# Designing a minibinder against thioredoxin domain-containing protein 17

The surface to be covered, on thioredoxin domain-containing protein 17 from Cyclophyllidea, has three parts: strands bearing aromatic and sulfur-containing side chains, a helix rich in glutamate, and a loop displaying a methionine. The binder is a helical protein of 68 residues. Every structure here is computed, as is every verdict on whether binding strengthens, weakens or holds steady.

Target sequence: MPAKQIYVRSHKEIEEKLEEIFASNGGQKVILLLEGSTDMTGESWNKACQEVETLLEPLLNSASEKTVFLMAEVGNEEAWRDEANFFKKHAIYKLTAIPTLFSFTGPESVAKRLDGPACLDKDALTEFFK

Starting binder: GAAFDRILDRLEARIEREAARNQSGRLPDWERRRVLVILDRIEELVERNPSPDSARLKRRIRAIRRSL

Predicted complex (target, then binder):
């Protein structure tokens, strides 16, 4: 059974989902993707964000049902270029690039992360999902 | 009108491409949920910009939503 896949709309929803998942004590592994927002045609303004979605698909299909995948958007290009962007300033995320992947072991505990170009390295992605 | 149809044409083309790439022939759950949010935003804009095409555009949006 493939990974459970969730789209979250805001940082508050990310926090709510992390709390919910880890409170269940189900032995879940949580992977979060932060990437640029899509426009009304479903296209991302950032090429790497478009590419990572393709690379992730087989990994998500082969991951165990203990894996929960969360996808969240950090904003359009204007919002991302703003140095006050929530995800750039936040103590946990401290984004310097997108896409970025996080592996959580608790609601505020990050075990692994891959930043920007590393997310497009198939070997790094495969290792990240282990 | 024509602007909304062009937006919807491109969205449907992307849905088709992404669905075809997936072994199931359907969008991944996270992407399906994202498309539903996009469709809600498009419908809101159609409602805020009334035209002779409004009813047809809403029917088209509804049909896309049902196909997901």
């Amino acid at each position: 059974m493939p990974a459970k896949q969730i789209y979250v709309r805001s940082h508050k929803e990310i926090e709510e989902k992390l709390e919910e998942i880890f409170a269940s004590n189900g032995g879940q592994k949580v992977i979060l993707l932060l990437e640029g927002s899509t426009d009304m045609t479903g296209e991302s303004w950032n090429k790497a964000c478009q590419e990572v979605e393709t690379l992730l698909e087989p990994l998500l299909n082969s991951a165990s049902e203990k894996t929960v995948f969360l996808m969240a958007e950090v904003g359009n290009e204007e919002a991302w270029r703003d140095e006050a962007n929530f995800f750039k300033k936040h103590a946990i995320y401290k984004l310097t690039a997108i896409p970025t992947l996080f592996s959580f072991t608790g609601p505020e505990s990050v075990a692994k992360r891959l930043d920007g170009p590393a997310c497009l390295d198939k070997d790094a992605l495969t290792e990240f999902f282990k | 009108g024509a602007a909304f149809d062009r937006i919807l044409d491109r969205l449907e083309a992307r849905i088709e491409r992404e669905a075809a790439r997936n072994q199931s022939g359907r969008l991944p759950d996270w992407e399906r949920r994202r498309v539903l949010v996009i469709l809600d935003r498009i419908e809101e804009l159609v409602e805020r910009n009334p035209s002779p095409d409004s009813a047809r555009l809403k029917r088209r949006i509804r049909a896309i939503r049902r196909s997901l």

Initially, the binder's first helix lies along the target loop from Met40 to Glu43. In its second helix, Trp30 rests against target Gln5, Glu53, Phe69 and Met71, while Arg34 lies against Tyr7 and pairs with Glu35, Glu53 and Glu73. Each step is compared with the working design, the best so far. Substituted residues always belong to the binder.

## Step 1: Pro28 to Asn, Asp29 to Tyr

This pair is predicted to bind far more weakly and is discarded. The original residues, at the entrance to the second helix, only graze target Gln5, yet the variant has no reliable placement. Contacts do not explain this; proline and aspartate may help shape the start of the helix.

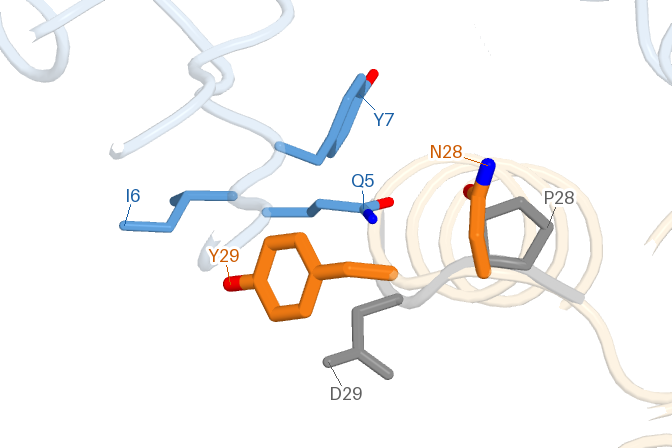
Pro28 to Asn and Asp29 to Tyr, overlaid on the earlier pose near Gln5, Ile6 and Tyr7, with old side chains gray, new ones orange and target residues blue. Each close-up shows one of several predicted models, with close polar atoms joined by dashes; the description keeps to bonds found in a majority of the models.

## Step 2: Arg14 to Thr, Arg33 to Gln

Binding is predicted to be much tighter, and this becomes the working design. In the first helix, Arg14 hydrogen-bonds to the backbone of target Gly42 and forms a salt bridge with Glu43. Thr14 bonds to the Thr41 backbone instead, while binder Arg10 takes up Glu43. In the second helix, Gln33 trades packing against target Tyr7 for hydrogen bonds to the Gln5 and Tyr7 backbone. Shorter polar side chains plausibly suit these exposed backbone groups, though neither substitution can be credited alone.

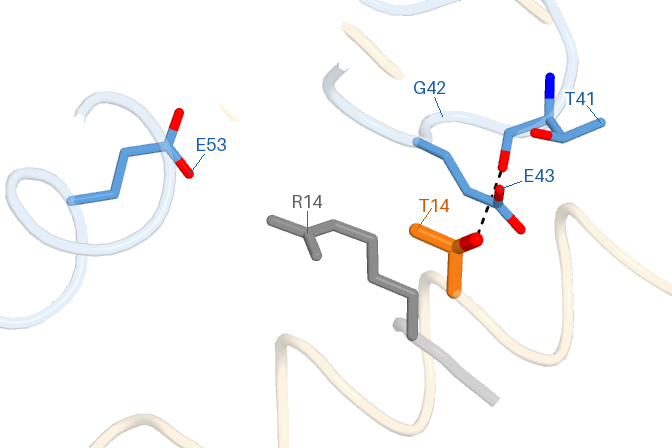
Arg14 to Thr, with target Thr41, Gly42, Glu43 and Glu53.

## Step 3: Gln23 to Ile, Val37 to Ala

Predicted binding is essentially unchanged, so the working design stays. Loop position 23 bonds to target Glu57 through its backbone, which isoleucine also manages. In the second helix, Ala37 keeps valine's contact with target Tyr7 but falls short of Arg9, apparently at little cost.

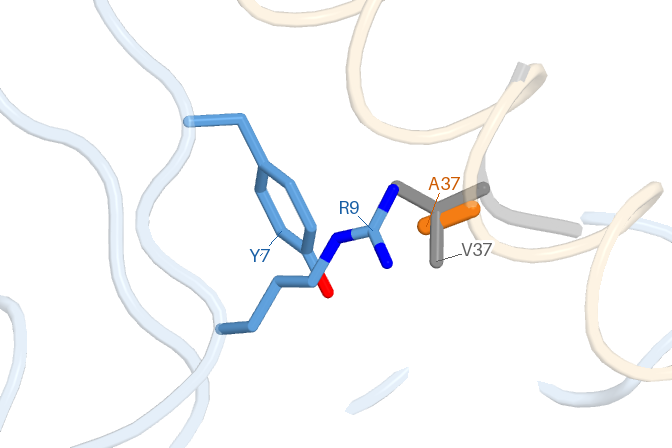
Val37 to Ala, with target Tyr7 and Arg9.

## Step 4: Leu11 to Asn, Val37 to Gln

These substitutions are expected to hurt and are dropped. Leu11, in the first helix, rests on target Thr41, and Val37 on Tyr7 and Arg9. Neither amide holds a lasting contact, and binder Ile7 and Leu45 also leave target Met40. Polar groups probably serve poorly in this nonpolar packing.

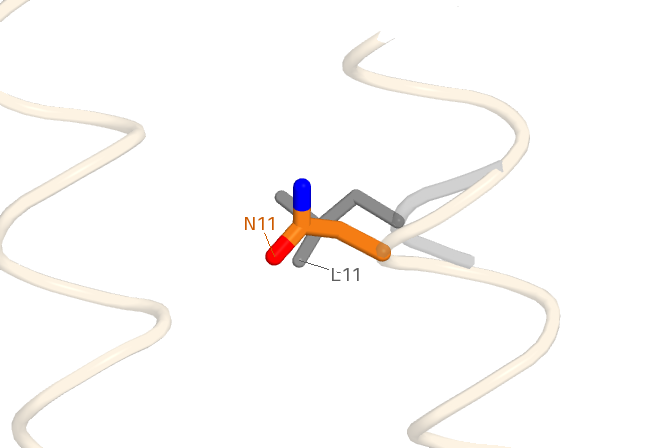
Leu11 to Asn, with the old binder overlaid on the new pose and no target residue near enough to draw.

## Step 5: Arg34 to Ile, Val37 to Tyr

The variant is predicted to bind much more weakly and is set aside. In the working design, Arg34 lies against target Tyr7 and Met71 and pairs with Glu73. Isoleucine lacks its reach and charge, and tyrosine may crowd the space Val37 fills. No dependable pose emerges to separate these explanations.

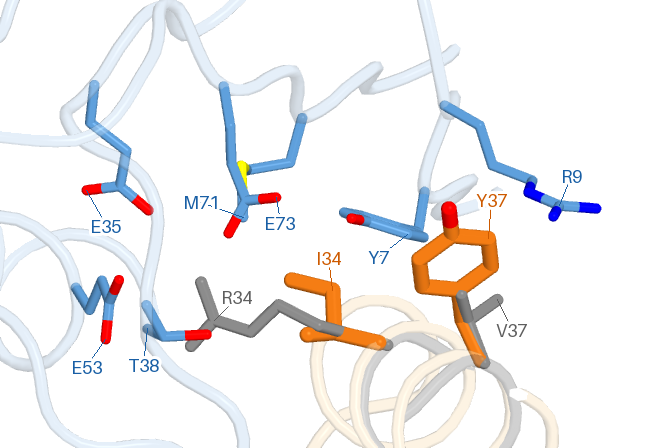
Arg34 to Ile and Val37 to Tyr, overlaid on the earlier pose near target Tyr7, Arg9, Met71 and Glu73.

## Step 6: Gln23 to Gly, Trp30 to Phe

The pair is expected neither to help nor to hurt, and is not adopted. Gly23 loses the backbone bond to target Glu57. Phe30 keeps tryptophan's partners, reaches Leu60 and bonds to Gln5 through its backbone. A smaller ring seems sufficient, although gains and losses could be cancelling.

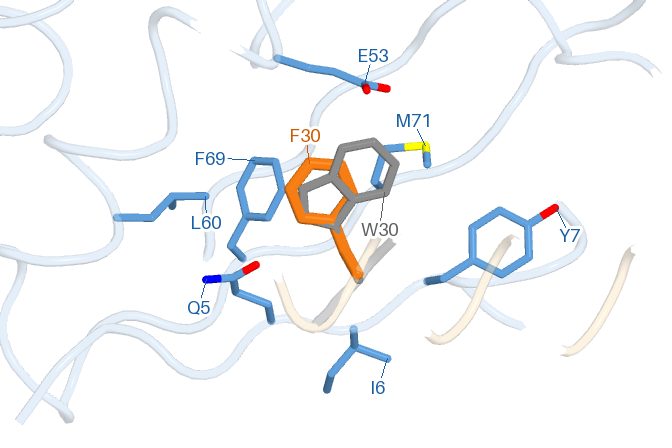
Trp30 to Phe, with target Gln5, Glu53, Leu60, Phe69 and Met71.

## Step 7: Thr14 to Ser, Arg34 to Ile

Far weaker binding is predicted, and both are rejected. The variant cannot be placed with confidence. Serine retains a hydroxyl that could bond to the target Thr41 backbone, so suspicion falls more on losing Arg34 and its salt bridge to Glu73.

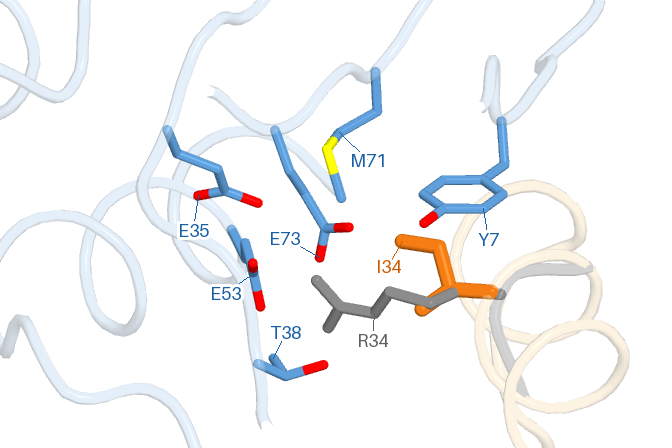
Arg34 to Ile, overlaid on the earlier pose near target Tyr7, Glu35, Glu53, Met71 and Glu73.

## Step 8: Arg17 to Tyr, Arg34 to Ile

This combination is expected to hurt badly, leaving the working design in place. Arg17, in the first helix, only brushes target Glu43 here. The pose is again uncertain, and the recurring Ile34 is the likelier cause.

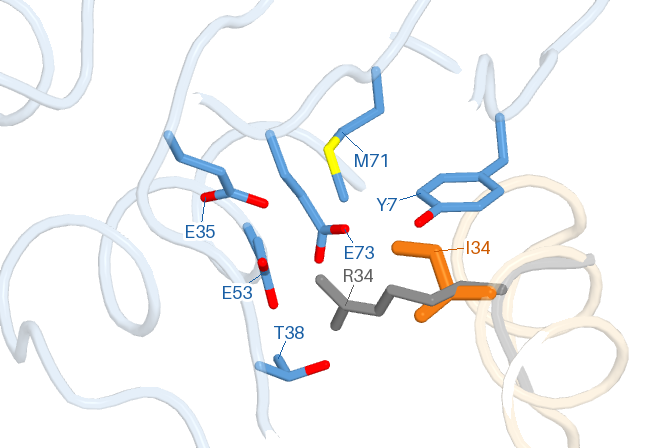
Arg34 to Ile, overlaid on the earlier pose beside target Tyr7, Thr38, Met71 and Glu73.

## Step 9: Trp30 to Ser, Arg34 to Phe

Predicted binding weakens sharply, and neither substitution is kept. Serine is too small to cover target Phe69 and Met71 as tryptophan does, and phenylalanine cannot form a salt bridge with Glu73. Either loss could explain why no convincing pose appears.

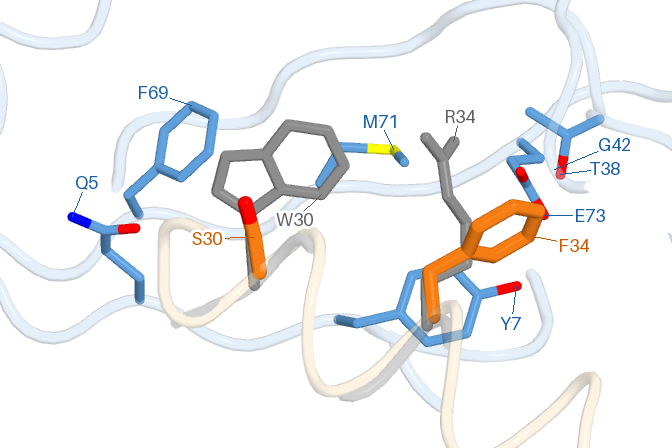
Trp30 to Ser and Arg34 to Phe, overlaid on the earlier pose near target Tyr7, Phe69, Met71 and Glu73.

## Step 10: Pro28 to Met, Trp30 to Phe

This variant is predicted to bind more tightly and becomes the working design. Where loop residue Pro28 grazes target Gln5, methionine lies against Glu53 and Glu57, presumably along their nonpolar stems. Phe30 preserves the ring's contacts and adds a backbone bond to Gln5. Binder Gln33 now also leans on Tyr7, while Arg34 loses Glu73. Phe30 brought no net gain in step 6, which hints at a role for Met28 without isolating it.

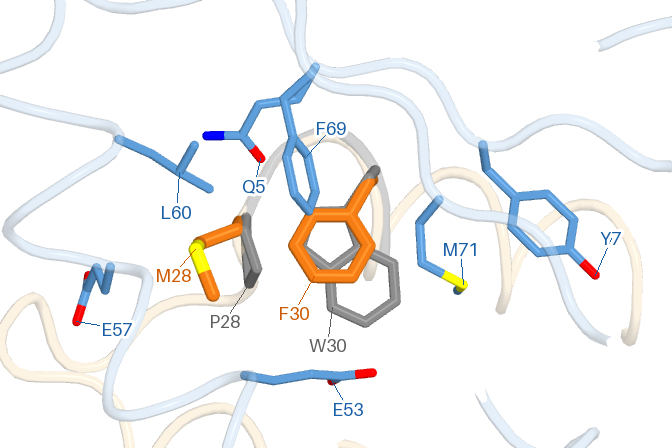
Pro28 to Met and Trp30 to Phe, with target Gln5, Glu53, Glu57, Phe69 and Met71.

## Step 11: Thr14 to Leu, Ile42 to Pro

Weaker binding is predicted, so the pair is dropped. Leu14 touches target Gly42 and Glu43 but cannot make threonine's hydrogen bond to Thr41, and binder Arg10 loses Glu43. Ile42 now rests on target Met40, which Pro42 scarcely reaches; proline may also distort the second helix.

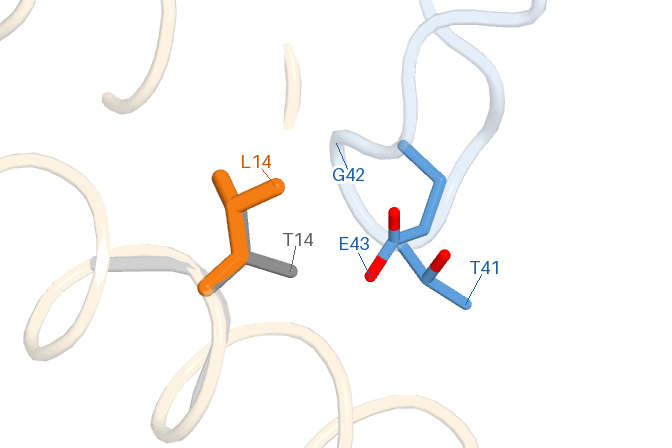
Thr14 to Leu, with target Thr41, Gly42 and Glu43.

## Step 12: Met28 to Ile, Ile38 to Leu

Predicted binding holds level, and the working design stands. Ile28 keeps target Glu57 but not Glu53, and Leu38, in the second helix, loosens its hold on Met40. New contacts may compensate, including a hydrogen bond from binder Asn22 to target Thr54.

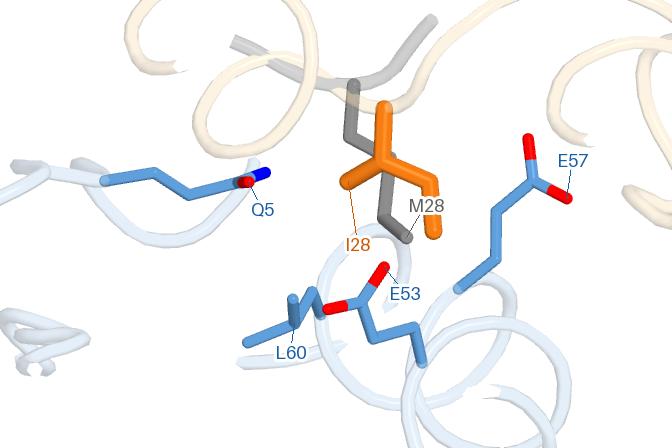
Met28 to Ile, with target Gln5, Glu53, Glu57 and Leu60.

## Step 13: Arg21 to Ala, Val37 to Ala

Little difference is expected, and neither is carried forward. Arg21, in the first helix, only skims target Gln50 and Thr54, so alanine gives up little. Ala37 again retains Tyr7 without Arg9.

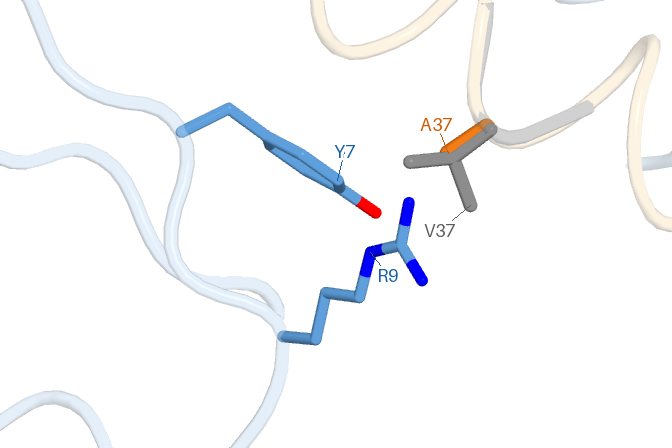
Val37 to Ala, beside target Tyr7 and Arg9.

## Step 14: Ile7 to Leu, Met28 to Leu

The variant is predicted to bind about equally well and is not adopted. Leu7, in the first helix, keeps target Met40 and adds Thr41, while Leu28 keeps Glu57 but releases Glu53. Both sites seem tolerant of similar nonpolar side chains.

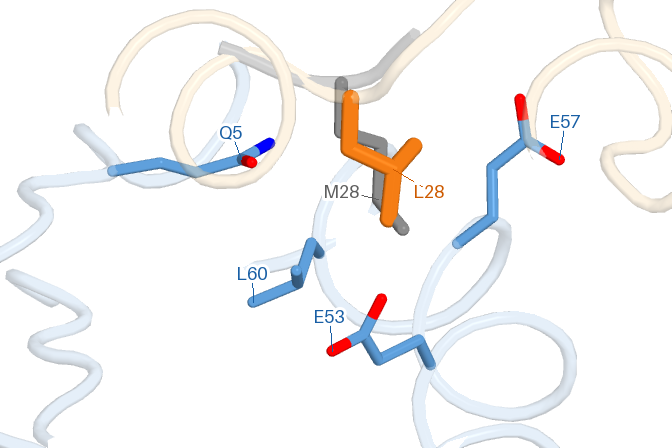
Met28 to Leu, with target Gln5, Glu53, Glu57 and Leu60.

## Step 15: Arg10 to Thr, Asp29 to Glu

No appreciable change in binding is predicted, so the working design remains. Thr10, in the first helix, still rests on target Thr41 but gives up the Glu43 salt bridge, suggesting that this bridge is dispensable. Glu29 preserves aspartate's packing and backbone bond with Gln5.

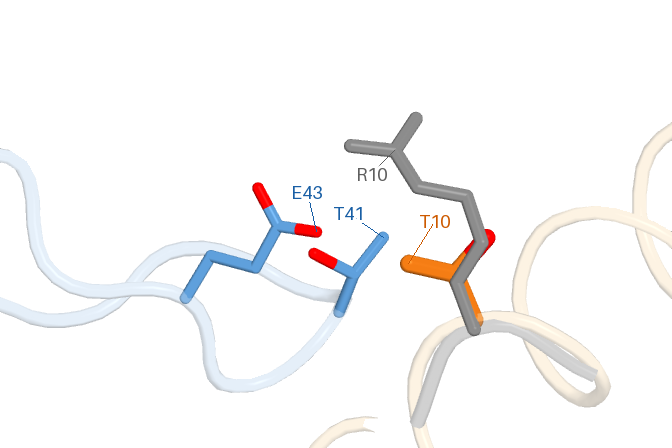
Arg10 to Thr, with target Thr41 and Glu43.

## Step 16: Gln23 to Asn, Arg34 to Ile

The pair is expected to hurt severely and is rejected. The binder shifts to another pose, with neither new residue in steady contact. Gln23's bond to target Glu57 is gone, as are Arg34's packing and its current salt bridges to Glu35 and Glu53. Since position 23 tolerated other replacements, Ile34 is the stronger suspect.

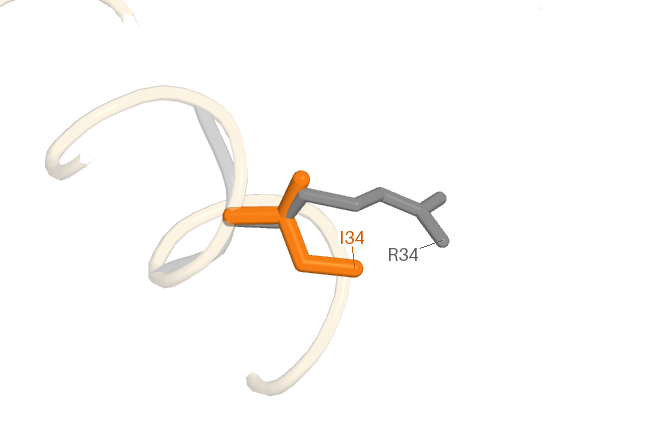
Arg34 to Ile, with the old binder overlaid on the new pose and no target residue close enough to show.

## Step 17: Arg10 to Asn, Asn22 to Met

Binding is predicted to be far weaker, and both are discarded. Asn10 hardly reaches target Thr41, and Met22 abandons the loop's contact with Glu57. Binder Ile7, Arg17 and Gln23 also lose their respective partners, Met40, Glu43 and Glu57. Step 15 argues against blaming Arg10's charge alone; reduced packing or a disturbed loop may matter more.

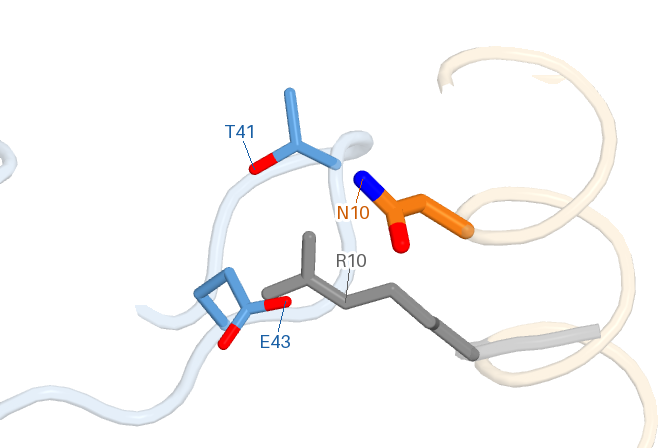
Arg10 to Asn, with the old binder overlaid on the new pose near target Thr41 and Glu43.

## What the target wants from a binder

The best design comes from step 10 and carries Thr14, Met28, Phe30 and Gln33. It is predicted to bind much more tightly than the starting binder, with a confidently modelled interface.

Final binder: GAAFDRILDRLEATIEREAARNQSGRLMDFERQRVLVILDRIEELVERNPSPDSARLKRRIRAIRRSL

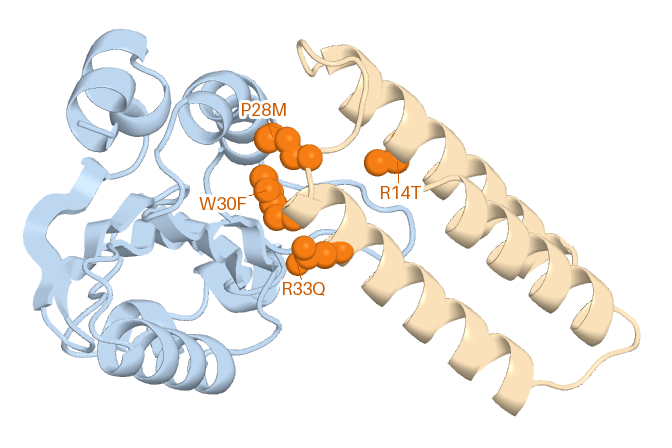
The final complex, with the target pale blue, the binder pale orange and side chains that differ from the start as orange spheres.

The predictions favor an aromatic ring at binder position 30, over target Phe69 and Met71, and arginine at 34, between Tyr7 and the nearby glutamates. Every variant lacking Arg34 fares far worse, although each carries a second substitution. They also favor threonine at 14 together with glutamine at 33, both bonding to target backbone.

Nonpolar side chains at 7, 11, 38, 42 and 45 cover target Met40 and Thr41. Methionine, leucine or isoleucine suits position 28, beside Glu57, and a small nonpolar residue suits 37, beside Tyr7. Positions 21 and 23 appear permissive.

The changes to avoid, all judged in pairs, are replacing Arg34 with a hydrophobic residue, stripping the ring from 30, putting amides at 11 and 37, and combining Asn28 with Tyr29, Leu14 with Pro42, or Asn10 with Met22.